User: My target is a DUF3240 domain-containing protein from Burkholderiales, possibly just one domain of it, and my design is a 79-residue minibinder.

Target sequence: MTDCCLHLLCPVAVEERAIDLLLARSEAGVFTSAPTRAHGFAHGRLSAAEQVSGRSEATLIHLVLPQGDVDELLEELRRELRGSGVRHWVTAVLKHGELT

Starting binder: VEAQIARLRELLREMRRILRELQARPGSKRIEAEFRAVKNEFPFVLYALGGRGGQARKEVVAEFKAIAREFRAVVAANQ

Structure prediction before any mutation:
Amino acid sequence: MTDCCLHLLCPVAVEERAIDLLLARSEAGVFTSAPTRAHGFAHGRLSAAEQVSGRSEATLIHLVLPQGDVDELLEELRRELRGSGVRHWVTAVLKHGELT
Amino acid sequence: VEAQIARLRELLREMRRILRELQARPGSKRIEAEFRAVKNEFPFVLYALGGRGGQARKEVVAEFKAIAREFRAVVAANQ
Repeated sequence: MTDCCLHLLCPVAVEERAIDLLLARSEAGVFTSAPTRAHGFAHGRLSAAEQVSGRSEATLIHLVLPQGDVDELLEELRRELRGSGVRHWVTAVLKHGELT
Repeated sequence: VEAQIARLRELLREMRRILRELQARPGSKRIEAEFRAVKNEFPFVLYALGGRGGQARKEVVAEFKAIAREFRAVVAANQ
């Protein structure tokens, strides 16, 4: 069984919806969120303040989960967040755990 | 298992109570914060339950999503 890290780059406007979906996952998992600034967005996706600054306030989320669970989670995220501007990518995790 | 399911149901009842208070006073940042504080307890208890609980677990998770969706709609309507 291979573990992966799911990365979500969430515009601030949809952060809470994304986090709610992750908090409700059927299998418990710790994930992190951190404020960040995203660049390269088209102007139509930016607020007036963001158009002046040329960047978007965003939240970067990291979630480690088994590869077999990633497809199901991504399907739910697609259904709930399509068109929201959330970007995702998946990276391999060689080893992880809780230091108990 | 039964204790965690009961606690999850209690949290859902509290979330609905606070949501009704917010609907009566739209835009209240205090009530919004109160709702989020209870909402953020839910995953802690869900983590302690793990994958146990069967159908009851599925039901409380579905209700959590529904209540959270309703909350976000109320907040958005008053922005």

What does the binding site look like?

Expert: It centres on a target helix carrying the charged Glu16, Arg17 and Asp20, followed by a nonpolar stretch from Leu21 to Ala24. The adjoining loop contributes Arg25, Ser26, Ala28 and Gly29, and the helical residues Glu76 and Glu80 add more negative charge. The binder faces this surface with its second and third helices. All structures and binding effects described here are computed predictions, not laboratory measurements.

User: Compare each variant with the best design up to that point, and call that the parent sequence. What does R36K do?

Expert: Computed binding goes down sharply. In the parent sequence, Arg36 on the binder's second helix forms a salt bridge with the target's Glu16. With lysine there, the binder cannot be placed reliably on the target. Since the positive charge is preserved, arginine's longer reach or its broad guanidinium group probably matters. Arg36 stays.

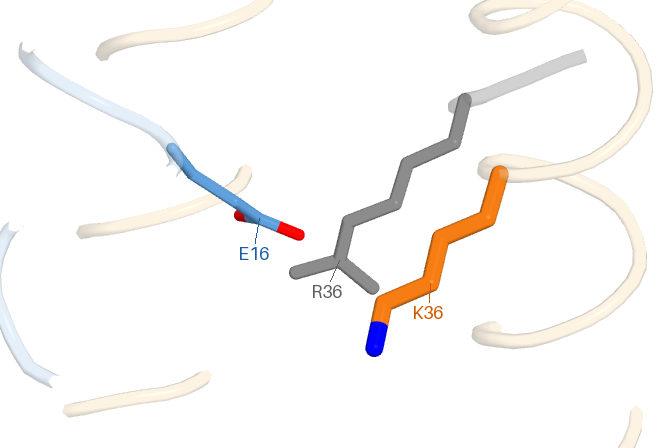
R36K is shown beside the target's Glu16, with the old side chain in gray, the new one in orange and target residues in blue. In every panel, a dashed line is a polar contact in that particular model; the description keeps to bonds found in a majority of the models.

User: How does P43V fare?

Expert: The modelled interface deteriorates, and the replacement is dropped. The binder's Pro43, also in the second helix, rests against the target's Leu23, whereas the valine variant has no dependable bound arrangement. Valine is nonpolar, but its short, branched side chain may fit this spot poorly.

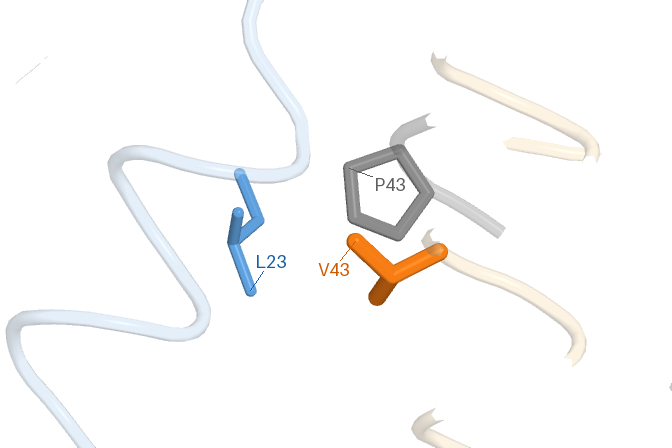
P43V is shown with the target's Leu23.

User: What about K39H?

Expert: This variant is expected to be a much weaker binder. Lys39, on the binder's second helix, makes salt bridges with the target's Glu16 and Asp20 and also lies against Asp20. The histidine variant's placement is uncertain. Histidine is shorter and mostly uncharged at neutral pH, so it is unlikely to link those acids. The parent sequence is unchanged.

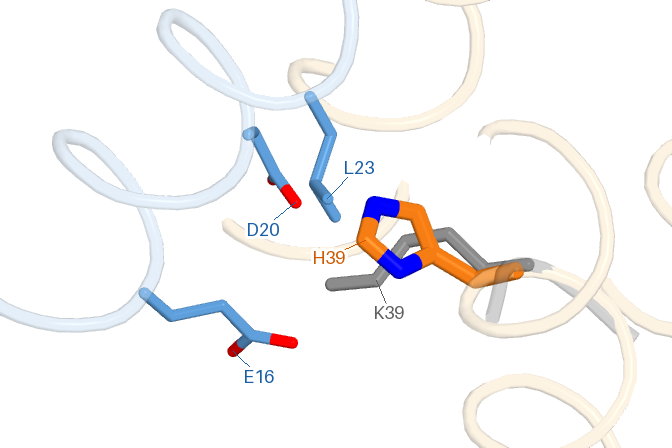
The K39H variant is laid onto the earlier design's pose, near the target's Glu16, Asp20 and Leu23.

User: What happens with P43L?

Expert: The modelled interface improves, and this variant becomes the parent sequence. Where proline touches the target's Leu23, leucine packs against both Leu23 and Asp20. It reaches further than proline or valine and suits a helix well, which plausibly explains the gain.

The binder also shifts. Its Gly51 gains a backbone-to-backbone hydrogen bond with the target's Ser26, and its Arg57 gains hydrogen bonds to the backbone of the target's Ala24 and Arg25. Meanwhile, the binder's Val61, Phe64 and Lys65 lose contact with Ala24. The benefit may therefore lie partly in the new overall fit.

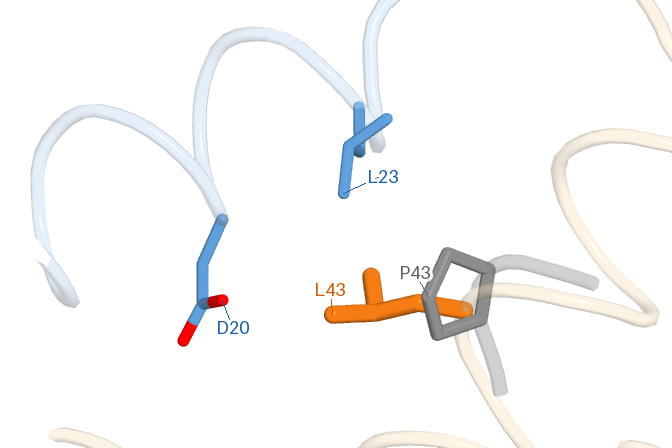
P43L is shown with the target's Asp20 and Leu23, with the old binder laid onto the new pose.

User: And R36E?

Expert: Computed binding drops steeply, so arginine is kept. The binder's Arg36 lies against the target's Glu16 and pairs with its charge. Glutamate would put a negative charge beside that acid, making repulsion a likely cause, although the variant's predicted complex is too uncertain to show it.

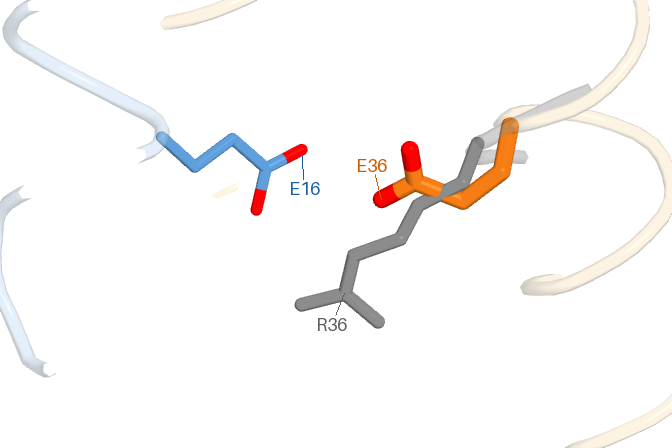
R36E appears next to the target's Glu16.

User: How does R36N compare with the parent sequence?

Expert: The modelled interface deteriorates badly, and Arg36 again stays. Its packing and salt bridge with the target's Glu16 give way to a complex with no trustworthy arrangement. Asparagine is short and neutral, so repulsion cannot explain every loss here. Together with lysine and glutamate, it suggests that this position needs both the charge and the shape of arginine.

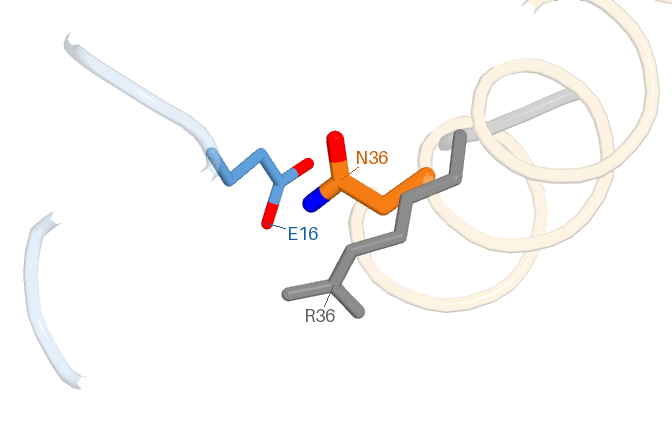
R36N is drawn with the target's Glu16.

User: What is the effect of L43Y?

Expert: Computed binding goes down, and leucine is retained. Tyrosine still packs against the target's Asp20 and Leu23 and adds a hydrogen bond to Asp20, which also gains a salt bridge from the binder's Arg72. However, the binder's Tyr47 leaves the target's Ala28, and its Gly51 loses the backbone bond to the target's Ser26. The bulkier ring may loosen the hold on the target loop, costing more than the new polar contacts return.

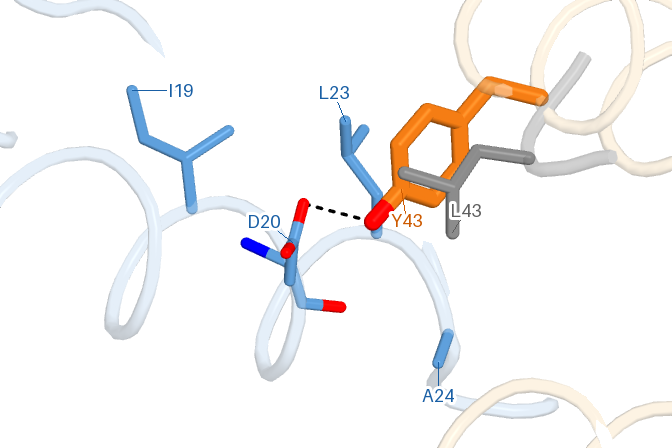
L43Y is shown among the target's Ile19, Asp20, Leu23 and Ala24.

User: What does R57S do?

Expert: The variant is expected to be a weaker binder and is set aside. From the binder's third helix, Arg57 hydrogen-bonds to the backbone of the target's Ala24 and Arg25 and leans on Ser26. Serine makes no lasting contact, presumably because it is too short to reach the place where the target helix turns into a loop. The binder's Leu43 picks up contact with Ala24, but that does not compensate.

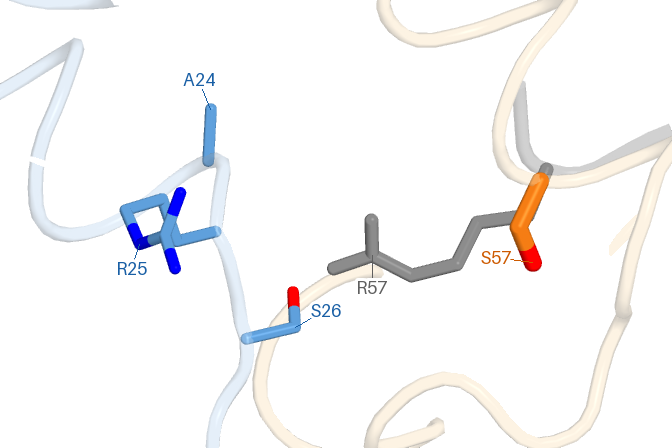
R57S appears with the target's Ala24, Arg25 and Ser26.

User: How about Q55S?

Expert: Computed binding stays about level, so the parent sequence stands. Position 55 is in the binder's third helix, and neither glutamine nor serine engages the target consistently. The binder's Phe64 loses its packing against the target's Asp20, with no evident cost.

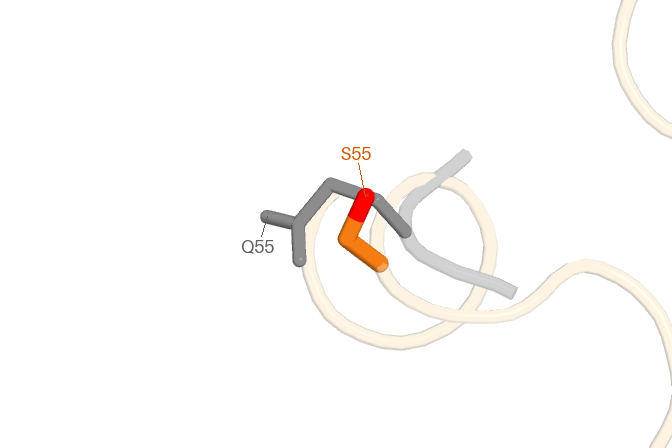
Q55S is shown, with no target residue close enough to be drawn.

User: What comes of K39R?

Expert: The modelled interface deteriorates severely. The binder's Lys39 bridges the target's Glu16 and Asp20, while the arginine variant yields no reliable complex. Charge alone is apparently insufficient here too, and lysine's compact ammonium tip may fit between the acids where a guanidinium group cannot. Lys39 stays. As at position 36, lysine and arginine are not interchangeable in these predictions.

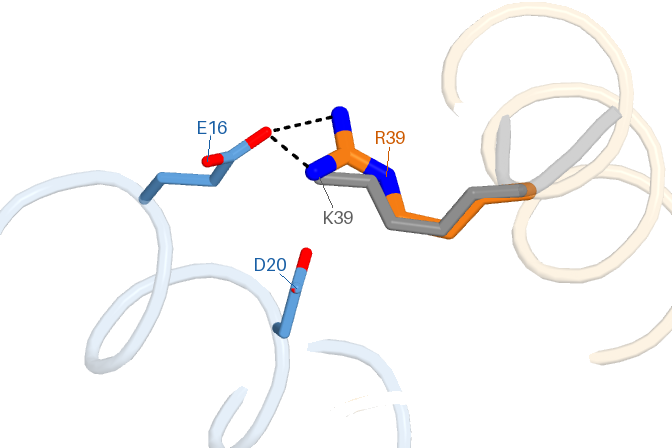
K39R is drawn beside the target's Glu16 and Asp20.

User: And R57M?

Expert: Computed binding falls a long way, and Arg57 remains. Methionine is long, but its side chain cannot donate the hydrogen bonds that arginine makes to the backbone of the target's Ala24 and Arg25. Losing those bonds would fit the serine result as well. This variant's position on the target is unresolved, so the contacts do not explain why its loss is larger.

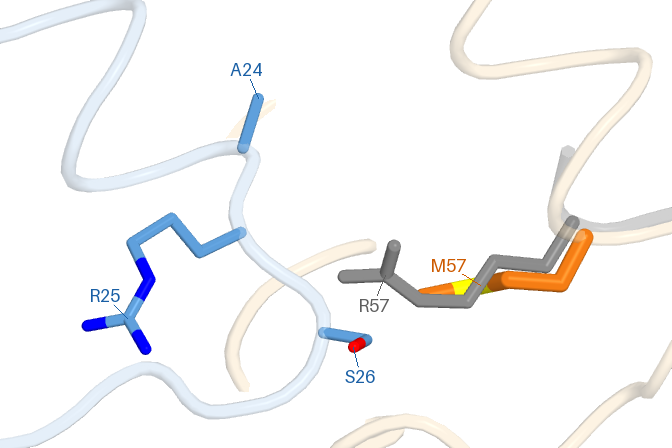
R57M is shown near the target's Ala24, Arg25 and Ser26.

User: How does Y47R fare?

Expert: It is expected to be a stronger binder and becomes the parent sequence. Tyr47, on the binder's second helix, sits against the target's Ala28. Arginine instead lies along the target's Leu23 and hydrogen-bonds to the backbone of Gly29, while the binder's Leu43 gains contact with the target's Ala24. Arginine seems to suit this boundary because its hydrocarbon stem can cover nonpolar surface while its tip reaches the loop backbone.

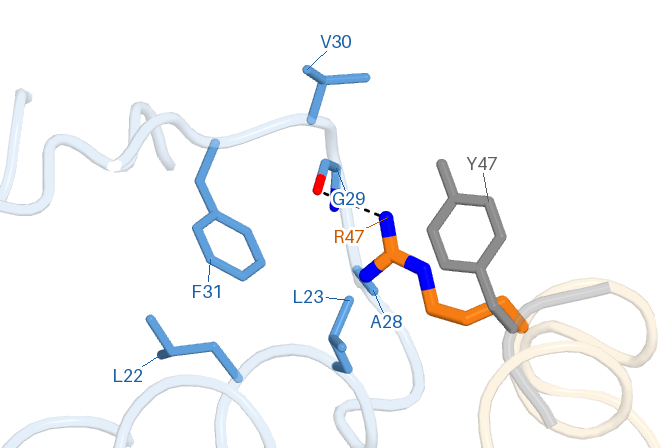
Y47R appears with the target's Leu22, Leu23, Ala28, Gly29, Val30 and Phe31.

User: What happens with R47M?

Expert: The modelled interface deteriorates, so Arg47 is kept. Methionine preserves the packing against the target's Leu23 but loses the hydrogen bond to Gly29. That bond is also absent with tyrosine, which supports the inference that arginine's polar tip contributes to its advantage.

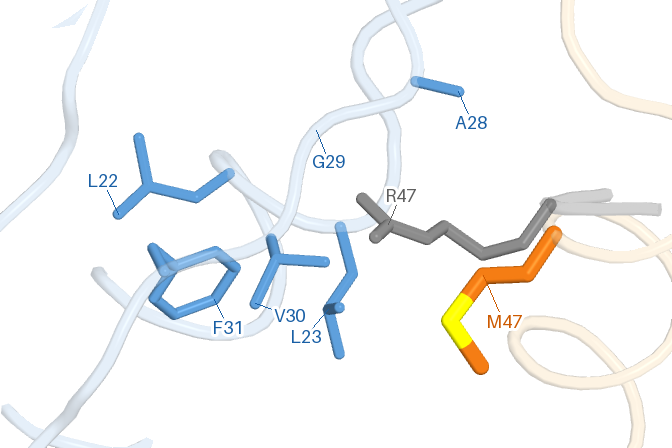
R47M is drawn with the target's Leu22, Leu23, Ala28, Gly29, Val30 and Phe31.

User: What about R72S?

Expert: Computed binding goes up, and the replacement joins the parent sequence. Arg72, on the binder's third helix, packs against the target's Arg17, bringing positive charges close together. Serine still touches Arg17 but carries no charge, so relief of repulsion is the likely explanation.

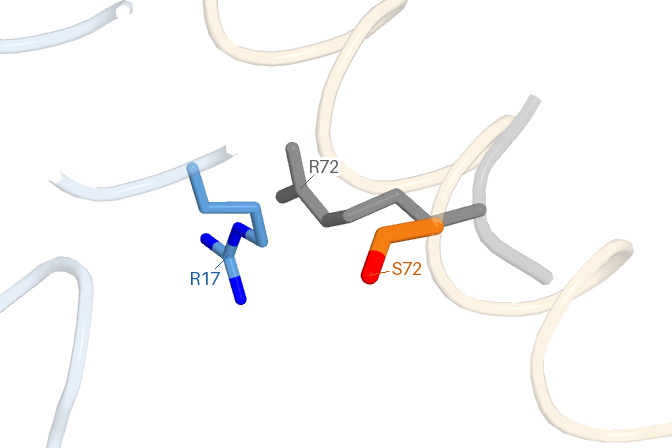
R72S is shown beside the target's Arg17.

User: What does Q55E do?

Expert: The modelled interface is about as good as before, and the replacement is not carried forward. Like glutamine, glutamate at binder position 55 has no persistent contact with the target, which probably explains why the added charge matters little. A contact between the binder's Arg47 and the target's Ala28 disappears without a clear penalty.

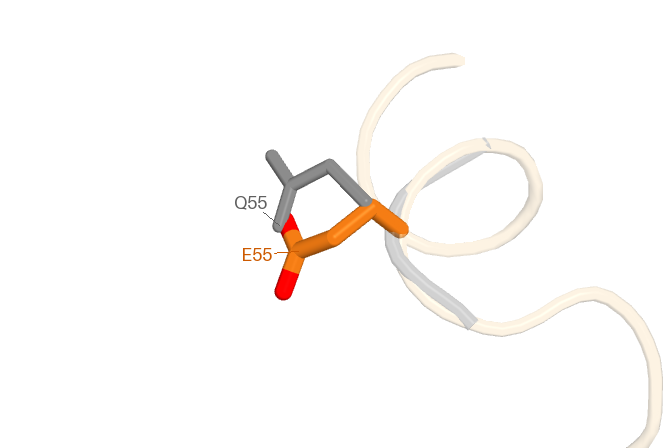
Q55E is shown, with no target residue near enough to appear.

User: And G51D?

Expert: Computed binding is essentially unchanged, so Gly51 stays. This position lies in the loop between the binder's second and third helices, and both glycine and aspartate only graze the target's Ser26. The binder's Arg69 gains packing against the target's Arg17, with no apparent benefit.

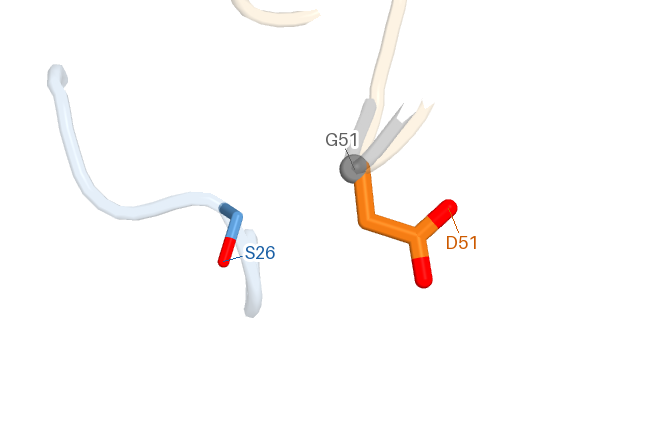
G51D appears near the target's Ser26.

User: Which design is best overall?

Expert: The variant combining P43L, Y47R and R72S, which is expected to be a much stronger binder than the starting design and has a confidently predicted interface.

Final sequence: VEAQIARLRELLREMRRILRELQARPGSKRIEAEFRAVKNEFLFVLRALGGRGGQARKEVVAEFKAIAREFSAVVAANQ

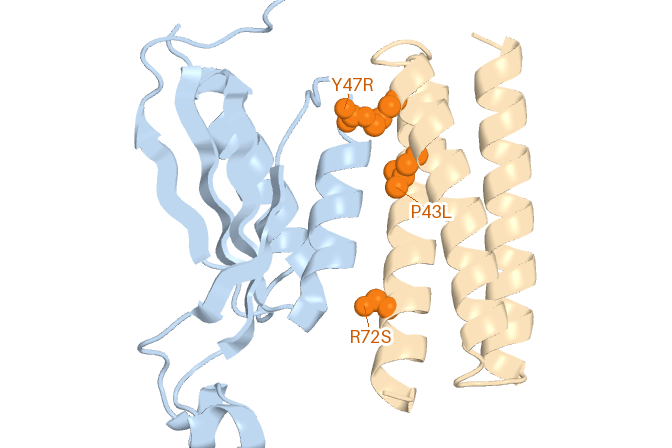
The whole final complex shows the target in pale blue and the binder in pale orange, with side chains that differ from the start as orange spheres.

User: So what does this target want from a binder?

Expert: The predictions favor specific positive side chains facing the target's Glu16 and Asp20: arginine at binder position 36 and lysine at 39. Every replacement tried at either position is very costly, even when it keeps the charge. At binder position 43 they favor leucine, which covers the target's Asp20, Leu23 and Ala24, over the smaller proline and valine or the larger tyrosine.

Around the target loop, they favor long hydrogen-bond donors, with the binder's Arg47 reaching the backbone of the target's Gly29 and its Arg57 reaching that of Ala24. Opposite the target's Arg17, a small neutral serine at binder position 72 does better than arginine. The final model also has salt bridges from the binder's Lys65 and Arg69 to the target's Glu76 and Glu80, respectively, though no variant tests them. The replacements tried at binder positions 51 and 55 make little difference.

For predicted binding, the things to avoid are disturbing the binder's Arg36 or Lys39, underfilling or crowding position 43, removing the donors at 47 and 57, and placing a positive charge at 72.